A binder for this site must cover hydrophobic side chains, accommodate the arginines among them and satisfy the backbone hydrogen bonds of an exposed strand edge. The target is ferrous iron transport protein A from Psychromonas, and the designs are ranked variants of a 74-residue minibinder. All structures and binding effects here are computed predictions, not measurements.

Target sequence: MFLSDLKVGDSAYIINMSNMDVAIRKKLLNLGFLPNAKVDLLCVAPLGDPLAVVCANNRIALRKSLAQFILVKAEK

Starting binder: GVNVFEVHKSEARRLARKLRRLFRKHLRKFRRAEREGDKREAKRNKDILAFIGEQMIAAKFALEDGGAKVIFVA

The starting binder, our first lead, pairs its second strand with the backbone of target Arg59 and Ala61. Its helices cover the neighbouring strands and the loop around target Pro46. Below, residues belong to the binder unless marked as the target's.

## Mutant 1

Suppose we change aspartate 65 to isoleucine. What happens to binding?

Prediction: Binding decreases. Asp65, on the second helix, forms a salt bridge with target Arg59, which uncharged isoleucine cannot do. That loss is a plausible cause, although the mutant cannot be placed reliably on the target.

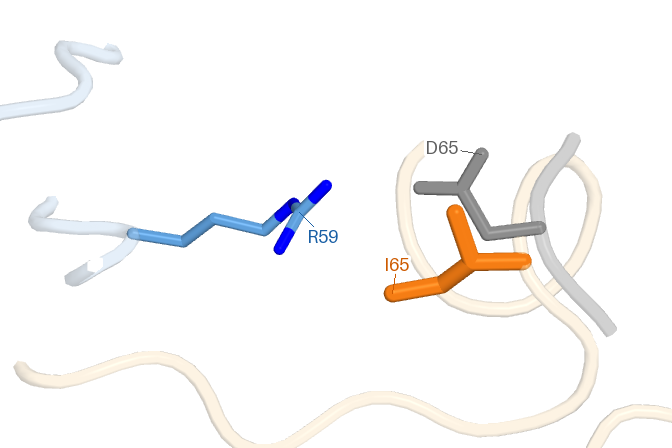
Aspartate 65 to isoleucine beside target Arg59, with the old side chain gray, the new one orange and target residues blue. Each close-up shows one of several predicted models, with close polar atoms joined by dashes; the text goes by what most predictions agree on, which may be fewer bonds.

## Mutant 2

What consequence do glycine 1 to tryptophan, phenylalanine 61 to aspartate and valine 73 to isoleucine have?

Prediction: Binding weakens. In the lead, Gly1 grazes target Lys27, Val73 meets target Leu28, and Phe61 covers target Leu42, Cys43, Ala52 and Arg59. Aspartate probably suits that largely nonpolar patch poorly, but the mutant's position is uncertain and no mutation is isolated.

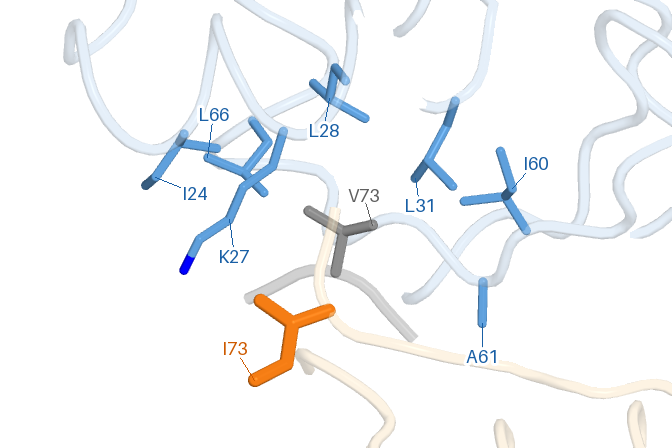
Valine 73 to isoleucine, laid onto the lead's pose, near target Ile24, Leu28 and Ala61.

## Mutant 3

Which binds more tightly, the current lead or a mutant with phenylalanine 23 to tyrosine, leucine 49 to histidine and phenylalanine 61 to tyrosine?

Prediction: The lead does. Phe23 and Leu49 rest against target Pro46 and Leu47, respectively. All three mutations add polarity at hydrophobic contacts, a possible cost, though no dependable model shows the new arrangement.

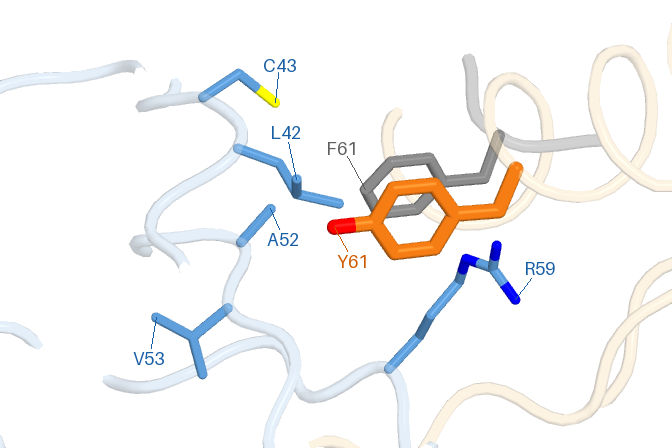
Phenylalanine 61 to tyrosine near target Leu42, Cys43, Ala52 and Arg59.

## Mutant 4

What happens to binding with lysine 60 to leucine, phenylalanine 61 to tyrosine and aspartate 65 to glutamate?

Prediction: It decreases. The original residues line the second helix, with Lys60 against target Cys43. Glutamate keeps the charge that pairs with target Arg59 but is longer, and tyrosine again adds a hydroxyl. With the mutant's placement unresolved, the cause stays open.

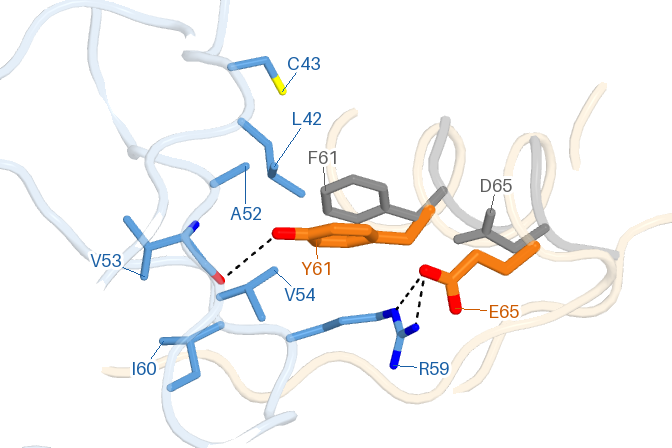
Phenylalanine 61 to tyrosine and aspartate 65 to glutamate near target Leu42, Cys43 and Arg59.

## Mutant 5

What effect do arginine 40 to lysine, methionine 56 to phenylalanine and alanine 74 to serine have?

Prediction: Binding is essentially unchanged, so the lead stays. Phe56 loses methionine's contact with target Pro46. Position 40 has no stable target partner, and position 74 only brushes target Ile24 and Leu66, before and after.

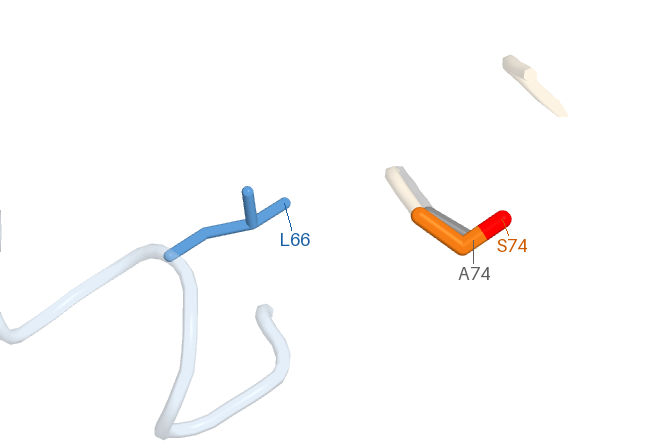
Alanine 74 to serine near target Leu66.

## Mutant 6

Compare isoleucine 71 to threonine with the current lead: which binds more tightly?

Prediction: Neither; they look equivalent. Threonine gives up packing against target Asn58 but keeps target Leu31 and the backbone bonds to target Arg59 and Ala61. Both side chains branch at the beta carbon, which may help preserve the strand.

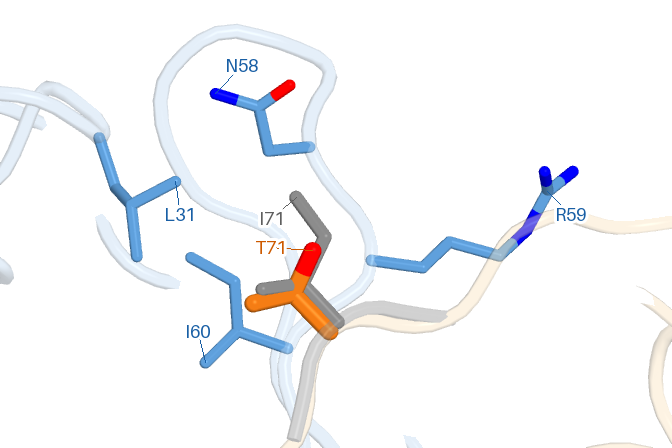
Isoleucine 71 to threonine near target Leu31, Asn58 and Arg59.

## Mutant 7

Suppose we introduce phenylalanine 23 to valine, leucine 49 to glutamate and glutamate 54 to tryptophan. How does binding respond?

Prediction: It stays about level. Val23 still meets target Pro46, and Glu49 reaches target Pro46 and Leu47. Trp54 trades target Pro50 and a salt bridge with target Arg63 for packing against target Ala61. New loop contacts from Leu27, Phe30 and Ala50 may offset the losses.

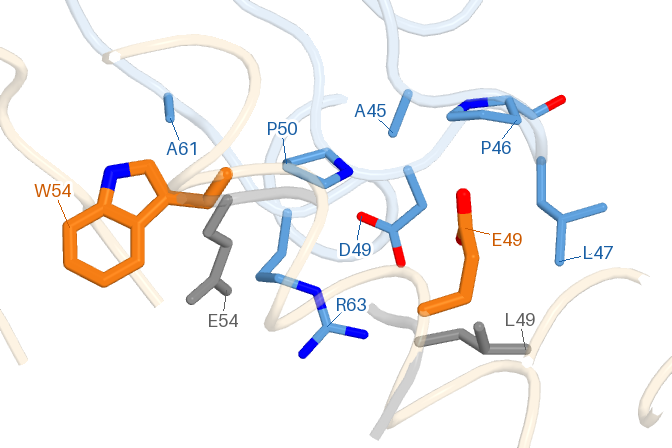
Leucine 49 to glutamate and glutamate 54 to tryptophan near target Pro46, Leu47, Ala61 and Arg63.

## Mutant 8

What consequence do glycine 1 to serine, glycine 67 to phenylalanine and phenylalanine 72 to tyrosine have?

Prediction: Binding becomes much stronger, and all three carry forward in a new lead. Where Phe72 met only target Ala61, Tyr72 also reaches target Pro50 and Arg63. Ser1 grazes target Ile24, and Phe67 has no lasting contact. Elsewhere, Glu54 and Val70 gain target Ala61, while Glu54 and Ile57 leave target Pro50. The interface seems to resettle, and no single mutation can take the credit.

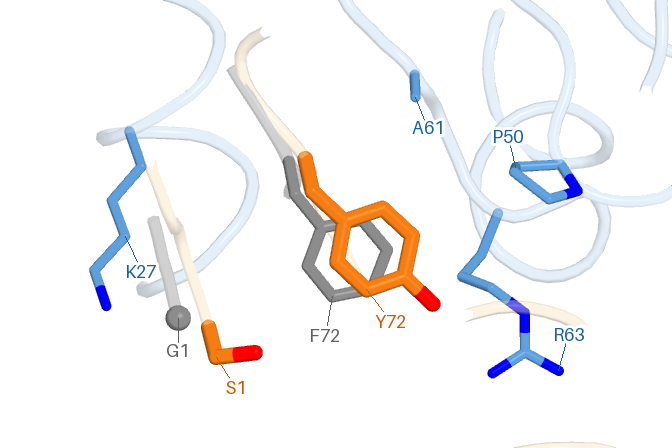
Phenylalanine 72 to tyrosine and glycine 1 to serine with target Lys27, Pro50, Ala61 and Arg63.

## Mutant 9

Which binds more tightly, lysine 69 to arginine or the current lead?

Prediction: The mutant, which becomes the lead. On the second strand, Lys69 skims target Arg59, and Arg69 skims target Asn58 as well. Such faint contacts do not explain the gain.

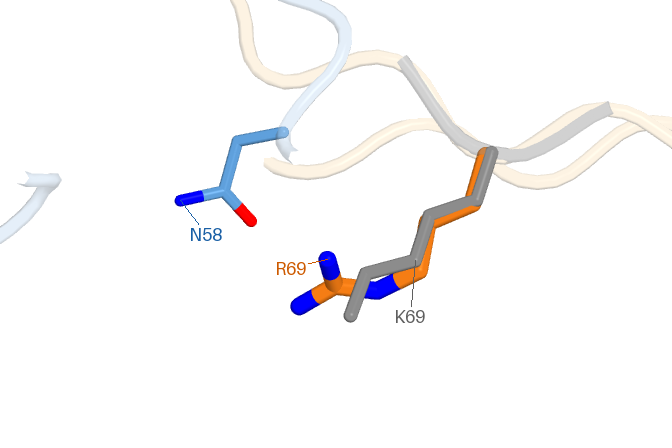
Lysine 69 to arginine beside target Asn58.

## Mutant 10

What happens to binding if alanine 74 to serine is now introduced alone?

Prediction: It drops sharply. In this lead, the terminal Ala74 sits against target Arg63; serine only brushes target Ile24, Lys27 and Leu66. Glu54 and Val70 also lose target Ala61. Mutant 5 tolerated serine, so the cost probably depends on the surrounding design.

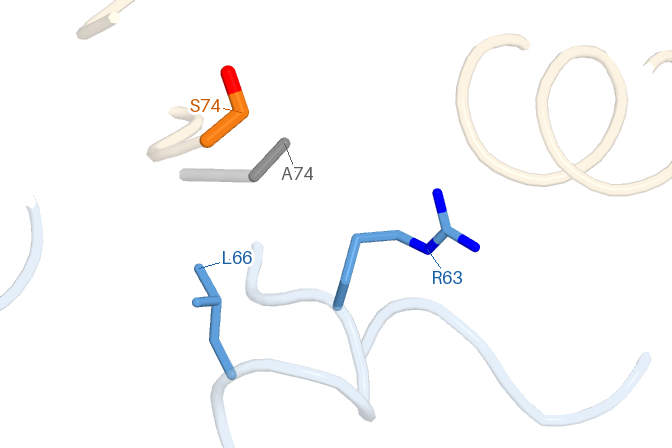
Alanine 74 to serine near target Arg63 and Leu66.

## Mutant 11

What effect do phenylalanine 23 to tyrosine, valine 70 to glutamine and tyrosine 72 to phenylalanine have?

Prediction: Binding weakens. Tyr23 keeps target Pro46 but loses target Leu47, while positions 70 and 72 retain their partners. Reduced loop packing or glutamine's lower strand preference could contribute, but the effects cannot be separated.

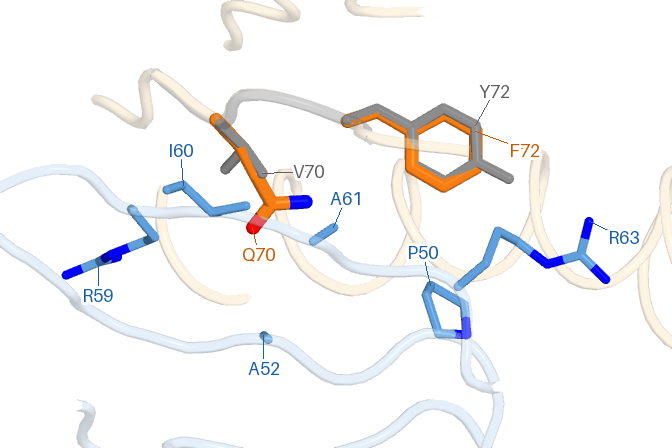
Tyrosine 72 to phenylalanine and valine 70 to glutamine near target Pro50, Arg59, Ala61 and Arg63.

## Mutant 12

Compare isoleucine 71 to leucine with the current lead: which binds more tightly?

Prediction: The lead, by far. Leucine keeps the backbone bonds but swaps target Leu31 for target Ile60. Tyr72 also loses target Pro50, and Val73 loses target Leu62. Since threonine was tolerated, beta branching may matter more here than hydrophobicity.

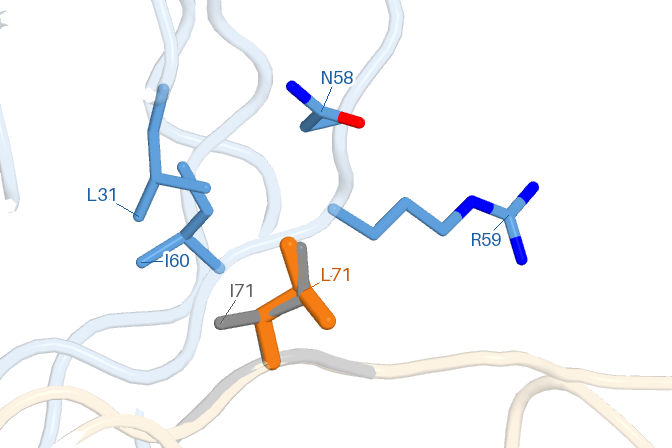
Isoleucine 71 to leucine near target Leu31, Asn58 and Ile60.

## Mutant 13

Suppose we change phenylalanine 61 to glutamate. What happens to binding?

Prediction: It falls steeply. The ring lies against target Leu42, Cys43 and Arg59, whereas the mutant yields no trustworthy bound structure. Despite the nearby arginine, this patch appears to favor a nonpolar ring over a carboxylate.

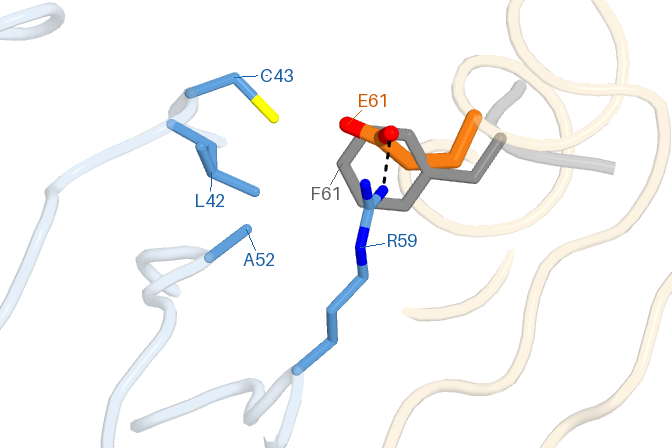
Phenylalanine 61 to glutamate near target Leu42, Cys43, Ala52 and Arg59.

## Mutant 14

What consequence does tyrosine 72 to serine have?

Prediction: Little or none for binding, and the lead keeps tyrosine. Serine gives up the ring's packing against target Pro50, Ala61 and Arg63, only grazing the alanine. Glu54 regains target Pro50 and takes over from Asp47 in bridging to target Arg63, which may compensate.

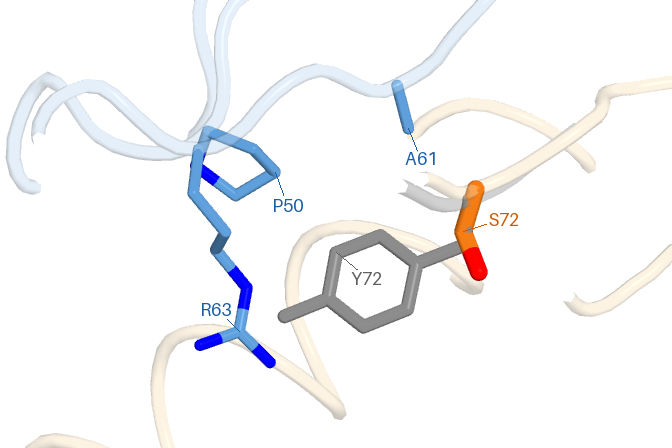
Tyrosine 72 to serine near target Pro50, Ala61 and Arg63.

## Mutant 15

Which binds more tightly, glutamate 54 to alanine or the current lead?

Prediction: The mutant, which takes the lead. Glu54 lies against target Ala61 without a salt bridge; alanine just brushes target Pro50 and Ala61. Val73 gains target Ile24, while Ala50 loses target Asp49. Removing an unpaired charge from a nonpolar surface may explain the benefit.

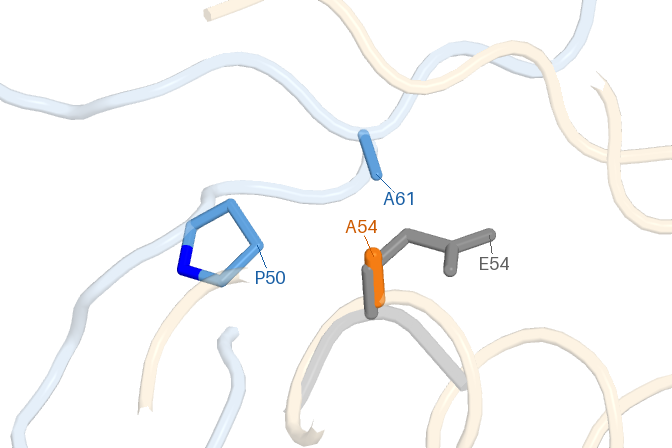
Glutamate 54 to alanine near target Pro50 and Ala61.

## Mutant 16

What happens to binding with phenylalanine 23 to proline, aspartate 47 to proline and phenylalanine 61 to leucine?

Prediction: It decreases greatly. Pro23 loses target Pro46 and Leu47, Pro47 loses the salt bridge to target Arg63, and Leu61 leaves the hydrophobic patch, merely skimming target Arg59. Both prolines may also distort their helices, so several causes are plausible.

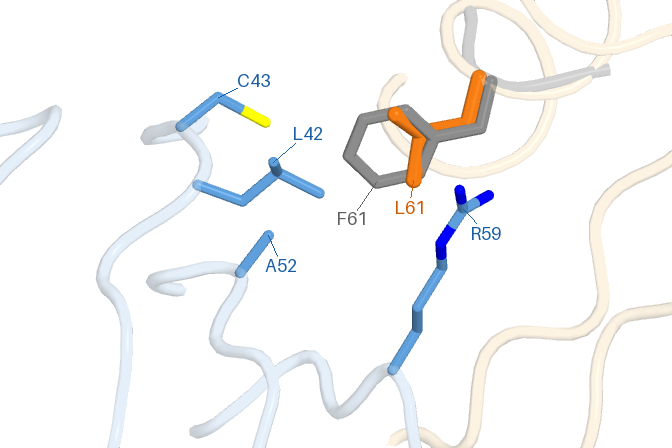
Phenylalanine 61 to leucine near target Leu42, Cys43, Ala52 and Arg59.

## Mutant 17

What effect do glutamate 34 to lysine, isoleucine 71 to threonine and alanine 74 to serine have?

Prediction: Binding is about the same, and the lead stays. Position 34 makes no stable contact either way. Thr71 exchanges target Asn58 for target Ile60 but keeps target Leu31 and its backbone bonds. Unlike in mutant 10, Ser74 stays against target Arg63, perhaps explaining the tolerance.

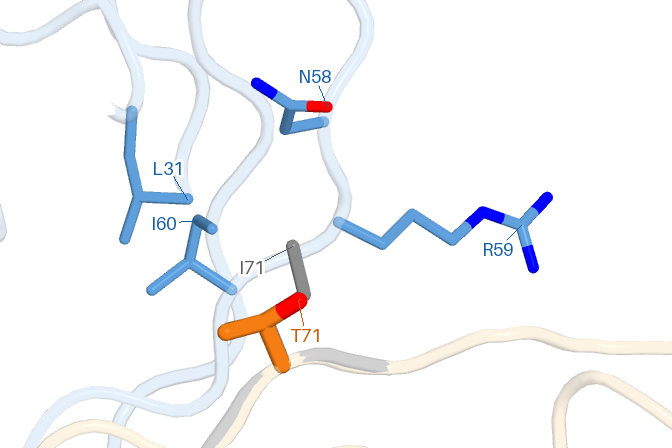
Isoleucine 71 to threonine near target Leu31, Asn58 and Ile60.

## What the predictions favor

Mutant 15 is the best design overall, predicted to bind far better than the start. It carries glycine 1 to serine, glutamate 54 to alanine, glycine 67 to phenylalanine, lysine 69 to arginine and phenylalanine 72 to tyrosine.

Final binder: SVNVFEVHKSEARRLARKLRRLFRKHLRKFRRAEREGDKREAKRNKDILAFIGAQMIAAKFALEDGFARVIYVA

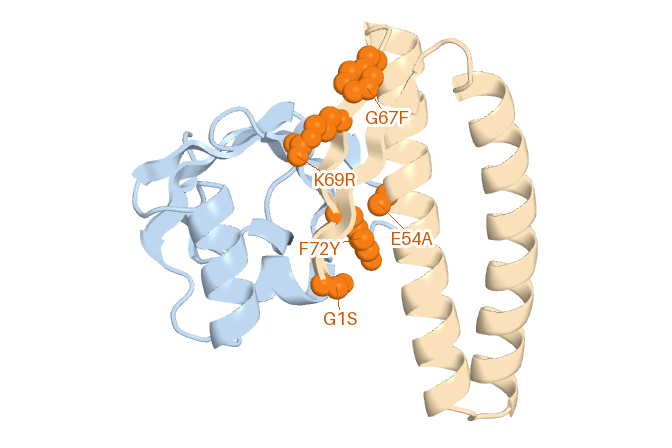
The final complex, with the target pale blue, the binder pale orange and side chains that differ from the start as orange spheres.

The predictions favor a binder strand paired with the target's through Ile71 and Val73, with a beta-branched residue at 71 reaching target Leu31. On the helices, they favor Phe61 over target Leu42, Cys43 and Ala52, a nonpolar residue at 23 against the target loop, and aspartates at 65 and 47 facing target Arg59 and Arg63, though positions 23 and 47 are never tested alone. Alanine is preferred to glutamate at 54 and arginine to lysine at 69, while 72 need not be aromatic.

They argue against a negative charge at 61, isoleucine at 65, leucine at 71 and probably prolines within the helices. Alanine is the safer choice at 74, where serine is tolerated in some designs and very costly in another.